Researcher: The target is a bacterial MarR family transcriptional regulator: MKNAKQSRCVIGIKGQTPDPDYPVDIWFDSLKSVANVLSKENQELLKVIAEQQPQSVTELAALTGRAVSNVSRTLKTLGKYSLVEMQSTKTMLRPTVIHQEFLVVVNNDK

The starting nanobody, numbered sequentially along its chain, is: AVQLQASGGGFVQPGGSLRLSCAASGFTLSDYLVGWFRQAPGKEREFVSYILDVVNVIYYEDSVKGRFTISRDNSKNTVYLQMNSLRAEDTATYYCAAQDDLYSLSDEDTYDYWGQGTQVTVSS

Backbone model:
Amino acid sequence: MKNAKQSRCVIGIKGQTPDPDYPVDIWFDSLKSVANVLSKENQELLKVIAEQQPQSVTELAALTGRAVSNVSRTLKTLGKYSLVEMQSTKTMLRPTVIHQEFLVVVNNDK
Amino acid sequence: AVQLQASGGGFVQPGGSLRLSCAASGFTLSDYLVGWFRQAPGKEREFVSYILDVVNVIYYEDSVKGRFTISRDNSKNTVYLQMNSLRAEDTATYYCAAQDDLYSLSDEDTYDYWGQGTQVTVSS
Repeated sequence: MKNAKQSRCVIGIKGQTPDPDYPVDIWFDSLKSVANVLSKENQELLKVIAEQQPQSVTELAALTGRAVSNVSRTLKTLGKYSLVEMQSTKTMLRPTVIHQEFLVVVNNDK
Repeated sequence: AVQLQASGGGFVQPGGSLRLSCAASGFTLSDYLVGWFRQAPGKEREFVSYILDVVNVIYYEDSVKGRFTISRDNSKNTVYLQMNSLRAEDTATYYCAAQDDLYSLSDEDTYDYWGQGTQVTVSS
């Protein structure tokens, strides 16, 4: 998708009725898990990836002043939710961001 | 404690196939970068392939690309290396290894956990 970086990610909560005006891109188990995964720190990491386009996990760690172990763990979490993708080479992984804008739809009518 | 065990080696004729297994205990292997390395007698250990499942990446050294396939079975906490079209130059001790960090994906010095090797011999 040529606009994946710019596209809004619609987040839905599993078990709730989808709103046809807001087709869900990513399903989370709970609003709590959304808050944990899209924490302030993780949102800032996504912003650095989108804006500074690091070529490796090591470079991303340097740009953010975070330990490689911490960034590696965060990237794995974000990858599980398809919030980050990785391009692989023999020696390194280059992270890329799919979305920078998020809409969380909560439907309590069930 | 993390324990890795590589197995499945053996003797095979050129053109044959073997499947190596890397079984893990004490941790969930799918959260780790798992690499295969090999060492022929008198040579340095060399990188073969890696997999990091949580972000769907796999990489193969050029000499094995198209012949070897790395895969995993989450129910068995095991990574496999399917080796097809084997050649004499594939003869080596094969090792699996894992790392939690993503420093360098093919540098053996960055892998913290290693299995015992399994011997693959390809000969007429």

Modeller: Every structure and effect here comes from a computed prediction of the interface, and none is measured.

Researcher: Would L102->T/L105->W hurt the binder's grip on the target?

Modeller: Yes, predicted binding is far weaker. In the parent, meaning the best design so far, both leucines sit in CDR3. L102 rests against target V57, S72 and L93, and L105 lies along target T91, M92 and L93. The mutant has no reliable pose. Threonine may be too small and polar for this partly hydrophobic patch, or tryptophan too bulky.

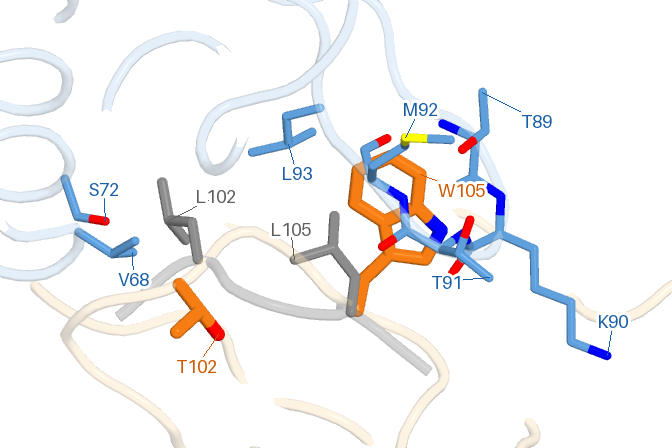
L102->T/L105->W laid onto the parent's pose near target S72, T91 and L93, with old side chains gray, new ones orange and target residues blue. Here and below, any dashes link polar atoms that lie close in one sampled model; the text counts only contacts that most of the models share.

Researcher: Is Y50->E/L102->K/L105->Y predicted to strengthen or weaken binding?

Modeller: Predicted to weaken it greatly. Besides replacing both leucines, it removes the CDR2 tyrosine that touches target S88 and hydrogen-bonds to the backbone of target T89. No dependable arrangement emerges, but burying charges where uncharged side chains packed is a plausible cost.

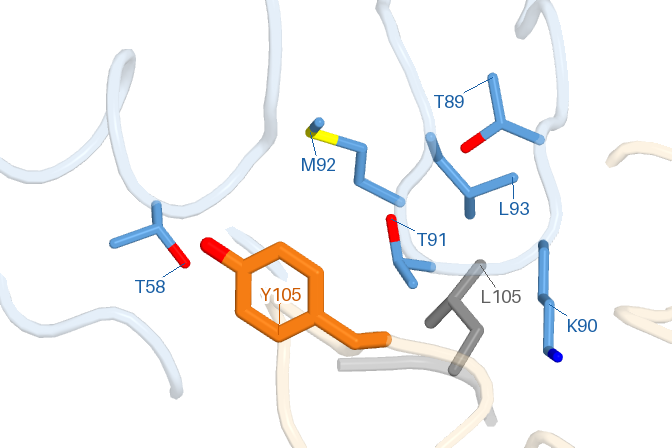
L105->Y laid onto the parent's pose beside target T91, M92 and L93.

Researcher: Should D31->E/V57->F/Y59->F bind worse than the parent?

Modeller: Yes, it is expected to bind far worse. In the parent, CDR1's D31 forms a salt bridge with target K80. In CDR2, binder V57 meets target M86, S88 and L93, while Y59 meets target T89 and K90. The mutant's placement is uncertain. Glutamate's extra length could misalign the bridge, or a ring at 57 could crowd the target's strands.

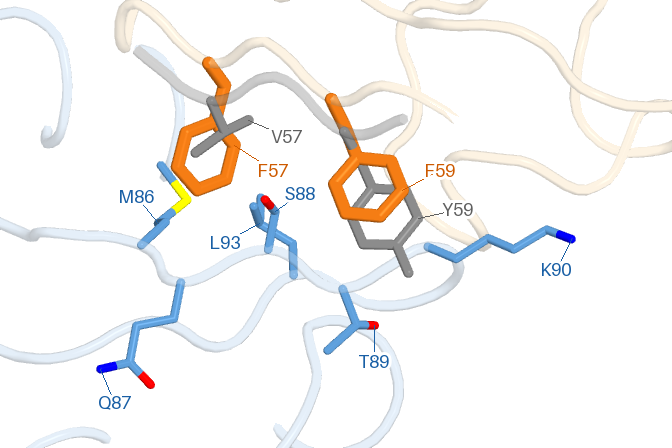
Binder V57->F/Y59->F with target M86, S88, T89 and K90.

Researcher: What is your verdict on Y103->W/S106->G: a help, a hindrance, or neither?

Modeller: A predicted hindrance. In the parent's CDR3, Y103 leans on target V68, and S106 hydrogen-bonds to the backbone of target K90. The new contacts cannot be trusted, but glycine may loosen the loop, while tryptophan needs more room.

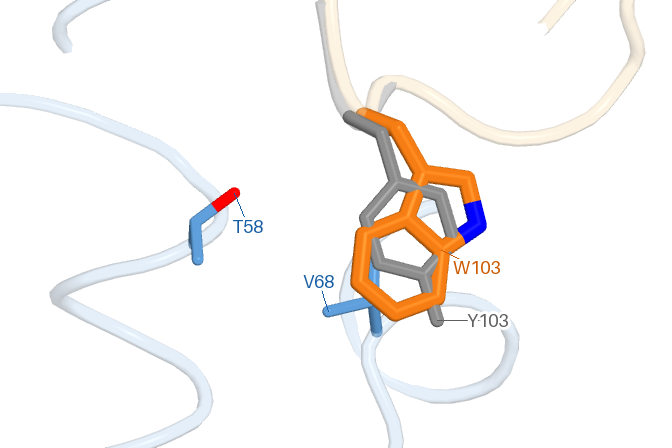
Y103->W beside target T58 and V68.

Researcher: Would N56->R/I58->E/L105->I loosen the binder's hold?

Modeller: No, it improves predicted binding and becomes the parent. In CDR2, N56 has no lasting contact, whereas the longer arginine hydrogen-bonds to target S82 and the backbone of target G79. Position 58 goes from grazing target S88 to bonding with it through the binder's backbone. I105 keeps leucine's contacts, and target L93 now meets binder Y50 instead of binder V57. The added hydrogen bonds may explain the gain, though no substitution is isolated.

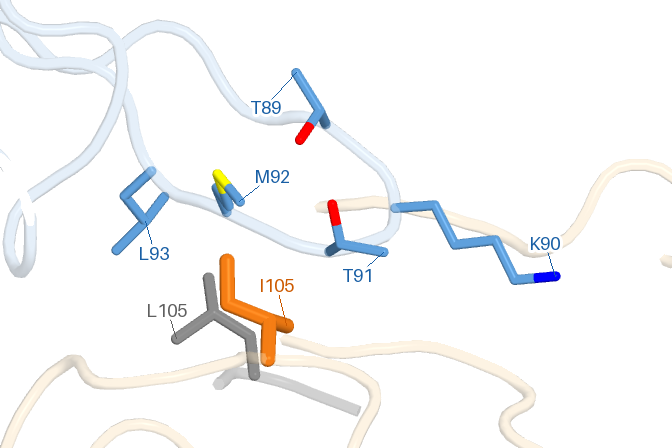
L105->I against target T91, M92 and L93.

Researcher: Does V54->S/R56->N strengthen or weaken predicted binding?

Modeller: Neither; predicted binding stays about the same, and the parent is kept. In CDR2, S54 retains valine's contacts with target K76 and K80 and adds a backbone hydrogen bond to the latter. Binder S106 gains one with target K90. Returning to N56 gives up both of arginine's bonds, so gains and losses may cancel.

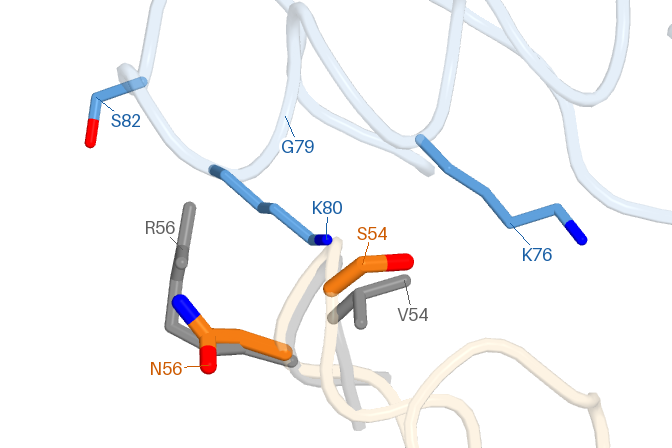
V54->S/R56->N near target K76, G79, K80 and S82.

Researcher: Should we expect L52->W/L102->M to bind worse than the parent?

Modeller: Yes, far worse in the prediction. CDR2's L52 only brushes target L93, while L102 nestles among target V57, S72, K76 and L93. The mutant finds no convincing pose. Methionine is hydrophobic but lacks leucine's branched shape, which may matter here. Equally, tryptophan may not fit at 52.

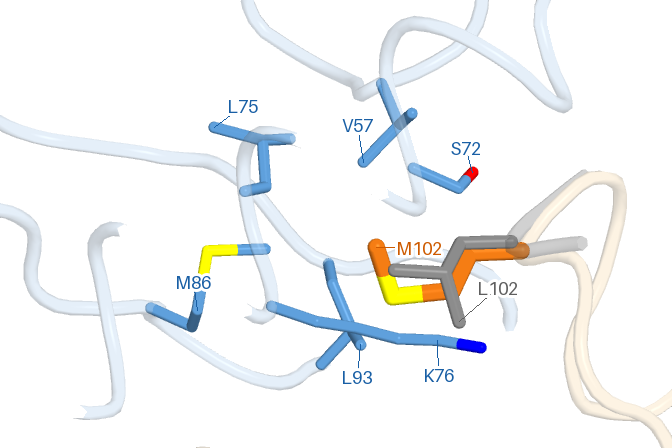
L102->M among target V57, S72, K76 and L93.

Researcher: Is Y50->Q/V54->F/V57->Y a help, a hindrance, or neither?

Modeller: A hindrance to modelled binding. Q50 loses tyrosine's contacts with target S88, T89 and L93. F54 adds contact with target G79, while Y57 leaves target M86 to touch target S88 and bond to its backbone. Binder R56 loses both hydrogen bonds, and binder D100 its salt bridge with target K76. The two new rings may shift CDR2 without making up for the one removed.

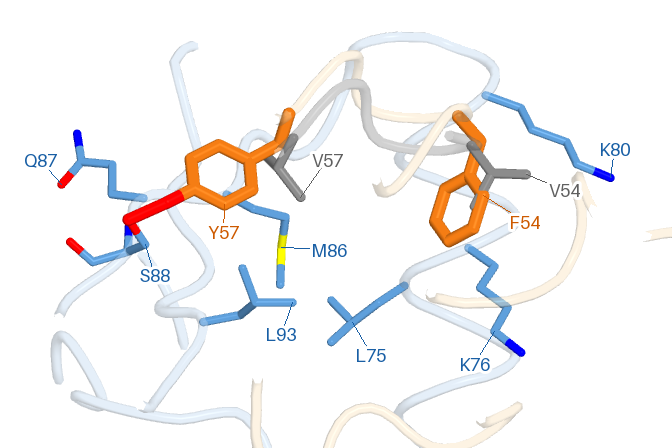
Binder V54->F/V57->Y with target K76, K80, M86 and S88.

Researcher: Would D31->F/L33->Y hurt the grip?

Modeller: Yes, predicted binding drops sharply. Both positions are in CDR1, where D31 pairs with target K80 and bonds through its backbone to target K76, and L33 skims target L93. The mutant cannot be placed reliably. Phenylalanine cannot form the salt bridge, and two new rings may crowd the loop.

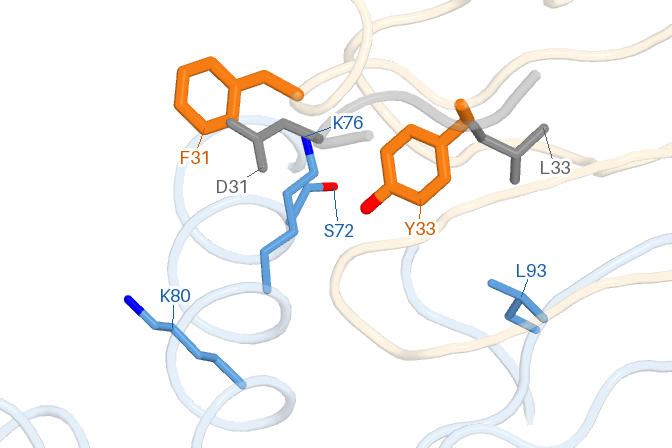
D31->F/L33->Y with target K76, K80 and L93.

Researcher: Is V34->I/D101->N expected to strengthen or weaken binding?

Modeller: Neither; predicted binding holds steady, and the parent stays. Position 34 in CDR1 makes no consistent target contact as valine or isoleucine. In CDR3, N101 touches target S69 as aspartate does, suggesting that this contact needs no charge. Binder S106 stops packing against target K90, at no evident net cost.

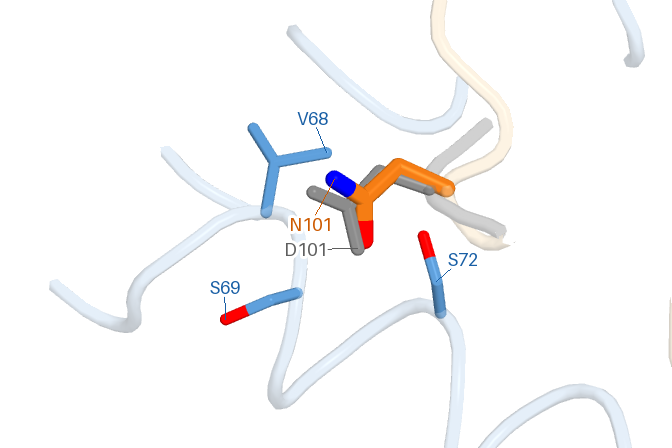
D101->N near target V68, S69 and S72.

Researcher: Should Y103->K/S106->N bind worse than the parent?

Modeller: No, it is expected to bind better, and it becomes the parent. K103 still touches target V68, presumably using its hydrocarbon stem in place of the ring. Position 106 trades its contacts with target K90 for packing against target T91, and the salt bridge from framework E61 to target K90 disappears. These contacts do not readily explain the gain.

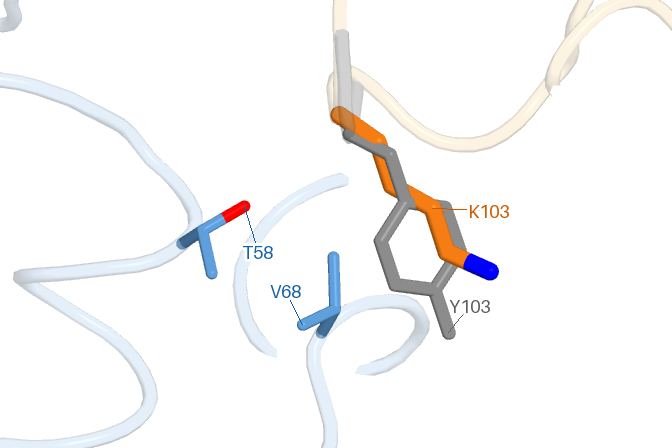
Y103->K beside target T58 and V68.

Researcher: How do you judge L52->G/S104->K: a help, a hindrance, or neither?

Modeller: A large predicted hindrance. In the parent, L52 lightly touches target L93, and CDR3's S104 hydrogen-bonds to the backbone of target T91. The mutant's position is unresolved. Lysine is probably too long to reproduce serine's bond, and glycine at 52 could remove internal support for CDR2.

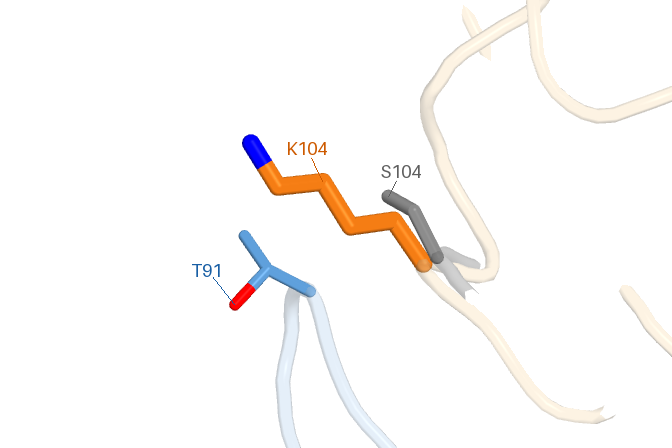
S104->K beside target T91.

Researcher: Would Y50->W/K103->H weaken the binder's hold?

Modeller: Yes, computed binding is weaker. W50 still packs against target S88 and L93 but loses tyrosine's hydrogen bond to that serine. H103 keeps the contact with target V68. Farther away, the salt bridge between binder D31 and target K80 breaks. With packing preserved, the missing polar interactions are plausible causes.

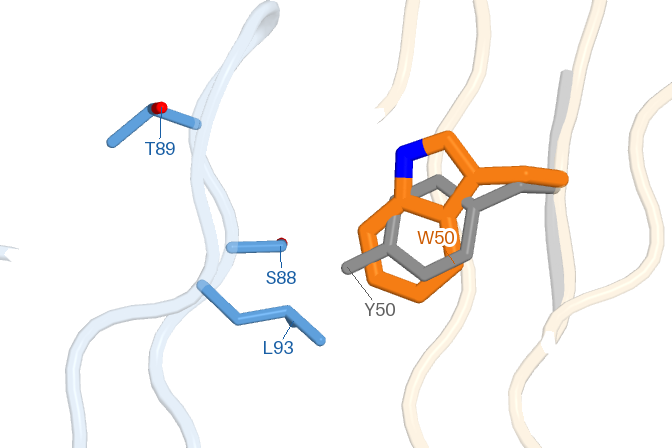
Y50->W with target S88, T89 and L93.

Researcher: Is L102->D/S104->P predicted to strengthen or weaken binding?

Modeller: Predicted to weaken it severely, leaving no trustworthy pose. Aspartate would put a charge where leucine meets the hydrophobic target residues V57 and L93. Proline lacks the hydroxyl with which S104 bonds to target T91, and it restricts the backbone. Either could unseat CDR3.

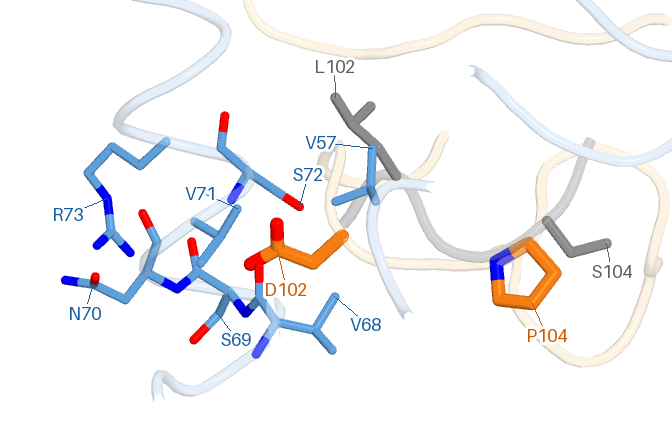
L102->D/S104->P laid onto the parent's pose near target V57, V68 and S72.

Researcher: Do you expect V54->A/L102->G/I105->P to bind worse than the parent?

Modeller: Yes, its predicted binding is far worse. Alanine shortens the side chain facing target K76 and K80, and glycine removes the one at 102 altogether. I105 lies against target T91 and M92 and shares a backbone hydrogen bond with the former, which proline could disrupt because it has no amide hydrogen. The new arrangement is uncertain, but losing two CDR3 anchors would account for the drop.

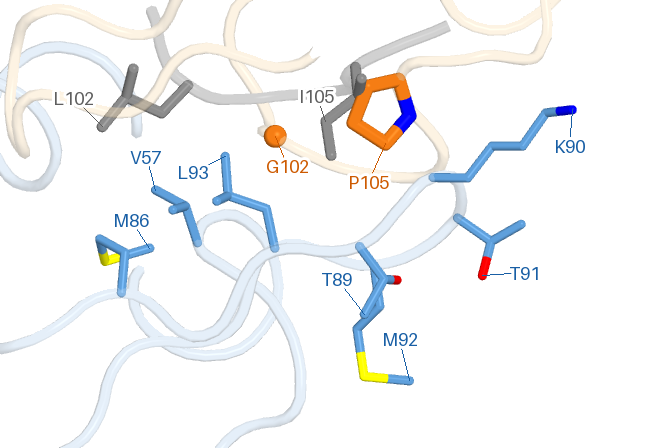
L102->G/I105->P with target V57, T91, M92 and L93.

Researcher: What about S30->D/V55->L/Y59->L: a help, a hindrance, or neither?

Modeller: A predicted help, so it becomes the parent. In CDR2, V55 touches only target M86, while the longer leucine also reaches target K76 and G79. L59 keeps tyrosine's contacts with target S88, T89 and K90, so a ring seems unnecessary there. CDR1's position 30 has no stable contact before or after, and binder R56 loses its bond to target S82. The wider reach at 55 may contribute, but it is not tested alone.

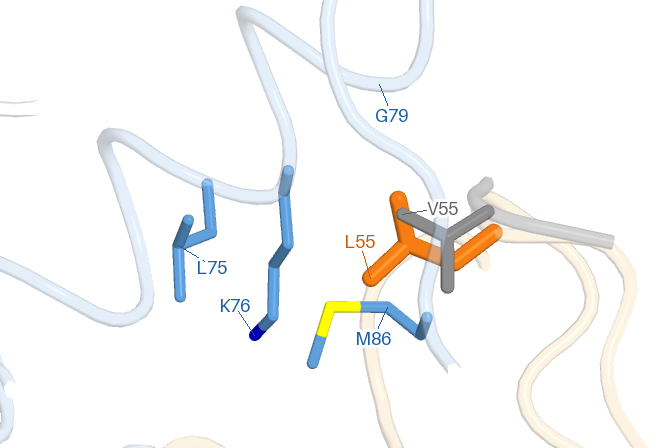
V55->L among target K76, G79 and M86.

Researcher: Would L55->G/K103->H/I105->V hurt the grip on the target?

Modeller: Yes, it weakens predicted binding. G55 loses target K76 and G79 and only grazes target M86. H103 stays against target V68. V105 keeps its backbone bond to target T91 but no longer reaches target K90 or M92. Binder L33 and L52 settle against target L93, and binder V54 moves from target K80 to M86, apparently without making up for the smaller side chains.

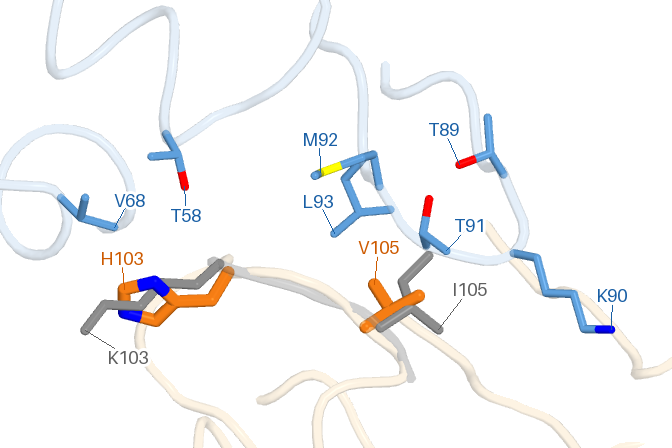
K103->H/I105->V with target V68, T91, M92 and L93.

Researcher: Which design is best overall?

Modeller: The one carrying S30->D/V55->L/N56->R/I58->E/Y59->L/Y103->K/L105->I/S106->N. It is predicted to bind far better than the start, with moderate confidence in its interface. Its sequence is: AVQLQASGGGFVQPGGSLRLSCAASGFTLDDYLVGWFRQAPGKEREFVSYILDVLRVELYEDSVKGRFTISRDNSKNTVYLQMNSLRAEDTATYYCAAQDDLKSINDEDTYDYWGQGTQVTVSS

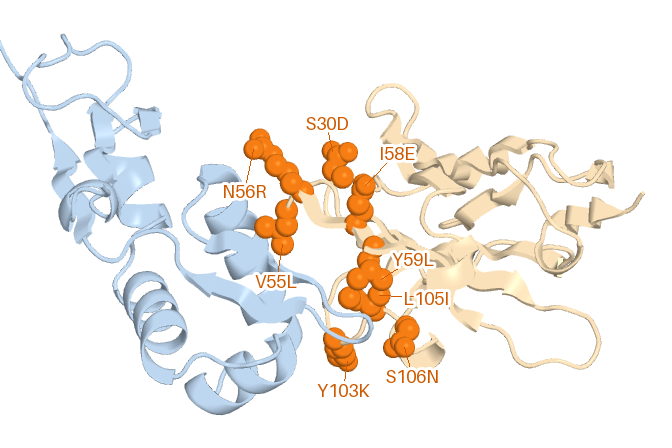
The whole final complex, with the target pale blue, the binder pale orange and side chains that differ from the start as orange spheres.

Researcher: What does this target want from a binder?

Modeller: The substitutions come in groups, so each preference is an inference. In CDR3, the predictions favor leucine at 102, between the target's helices and its L93, and isoleucine at 105, along the target's loop with a backbone bond to its T91. They also favor a hydrogen-bonding serine at 104, and lysine at 103 together with asparagine at 106.

In CDR2, they favor tyrosine at 50, which both packs and hydrogen-bonds, and aliphatic side chains at 55, 57 and 59 to cover target M86 and S88 through K90. Aspartates at 31 and 100 complement target K80 and K76.

The predictions argue most consistently against replacing L102, since every mutant that does so fares far worse. They also disfavor mutants that replace D31, Y50, L52 or S104, put aromatic rings at binder 57 or 105, introduce proline into CDR3, or shrink the side chains at 55 and 105.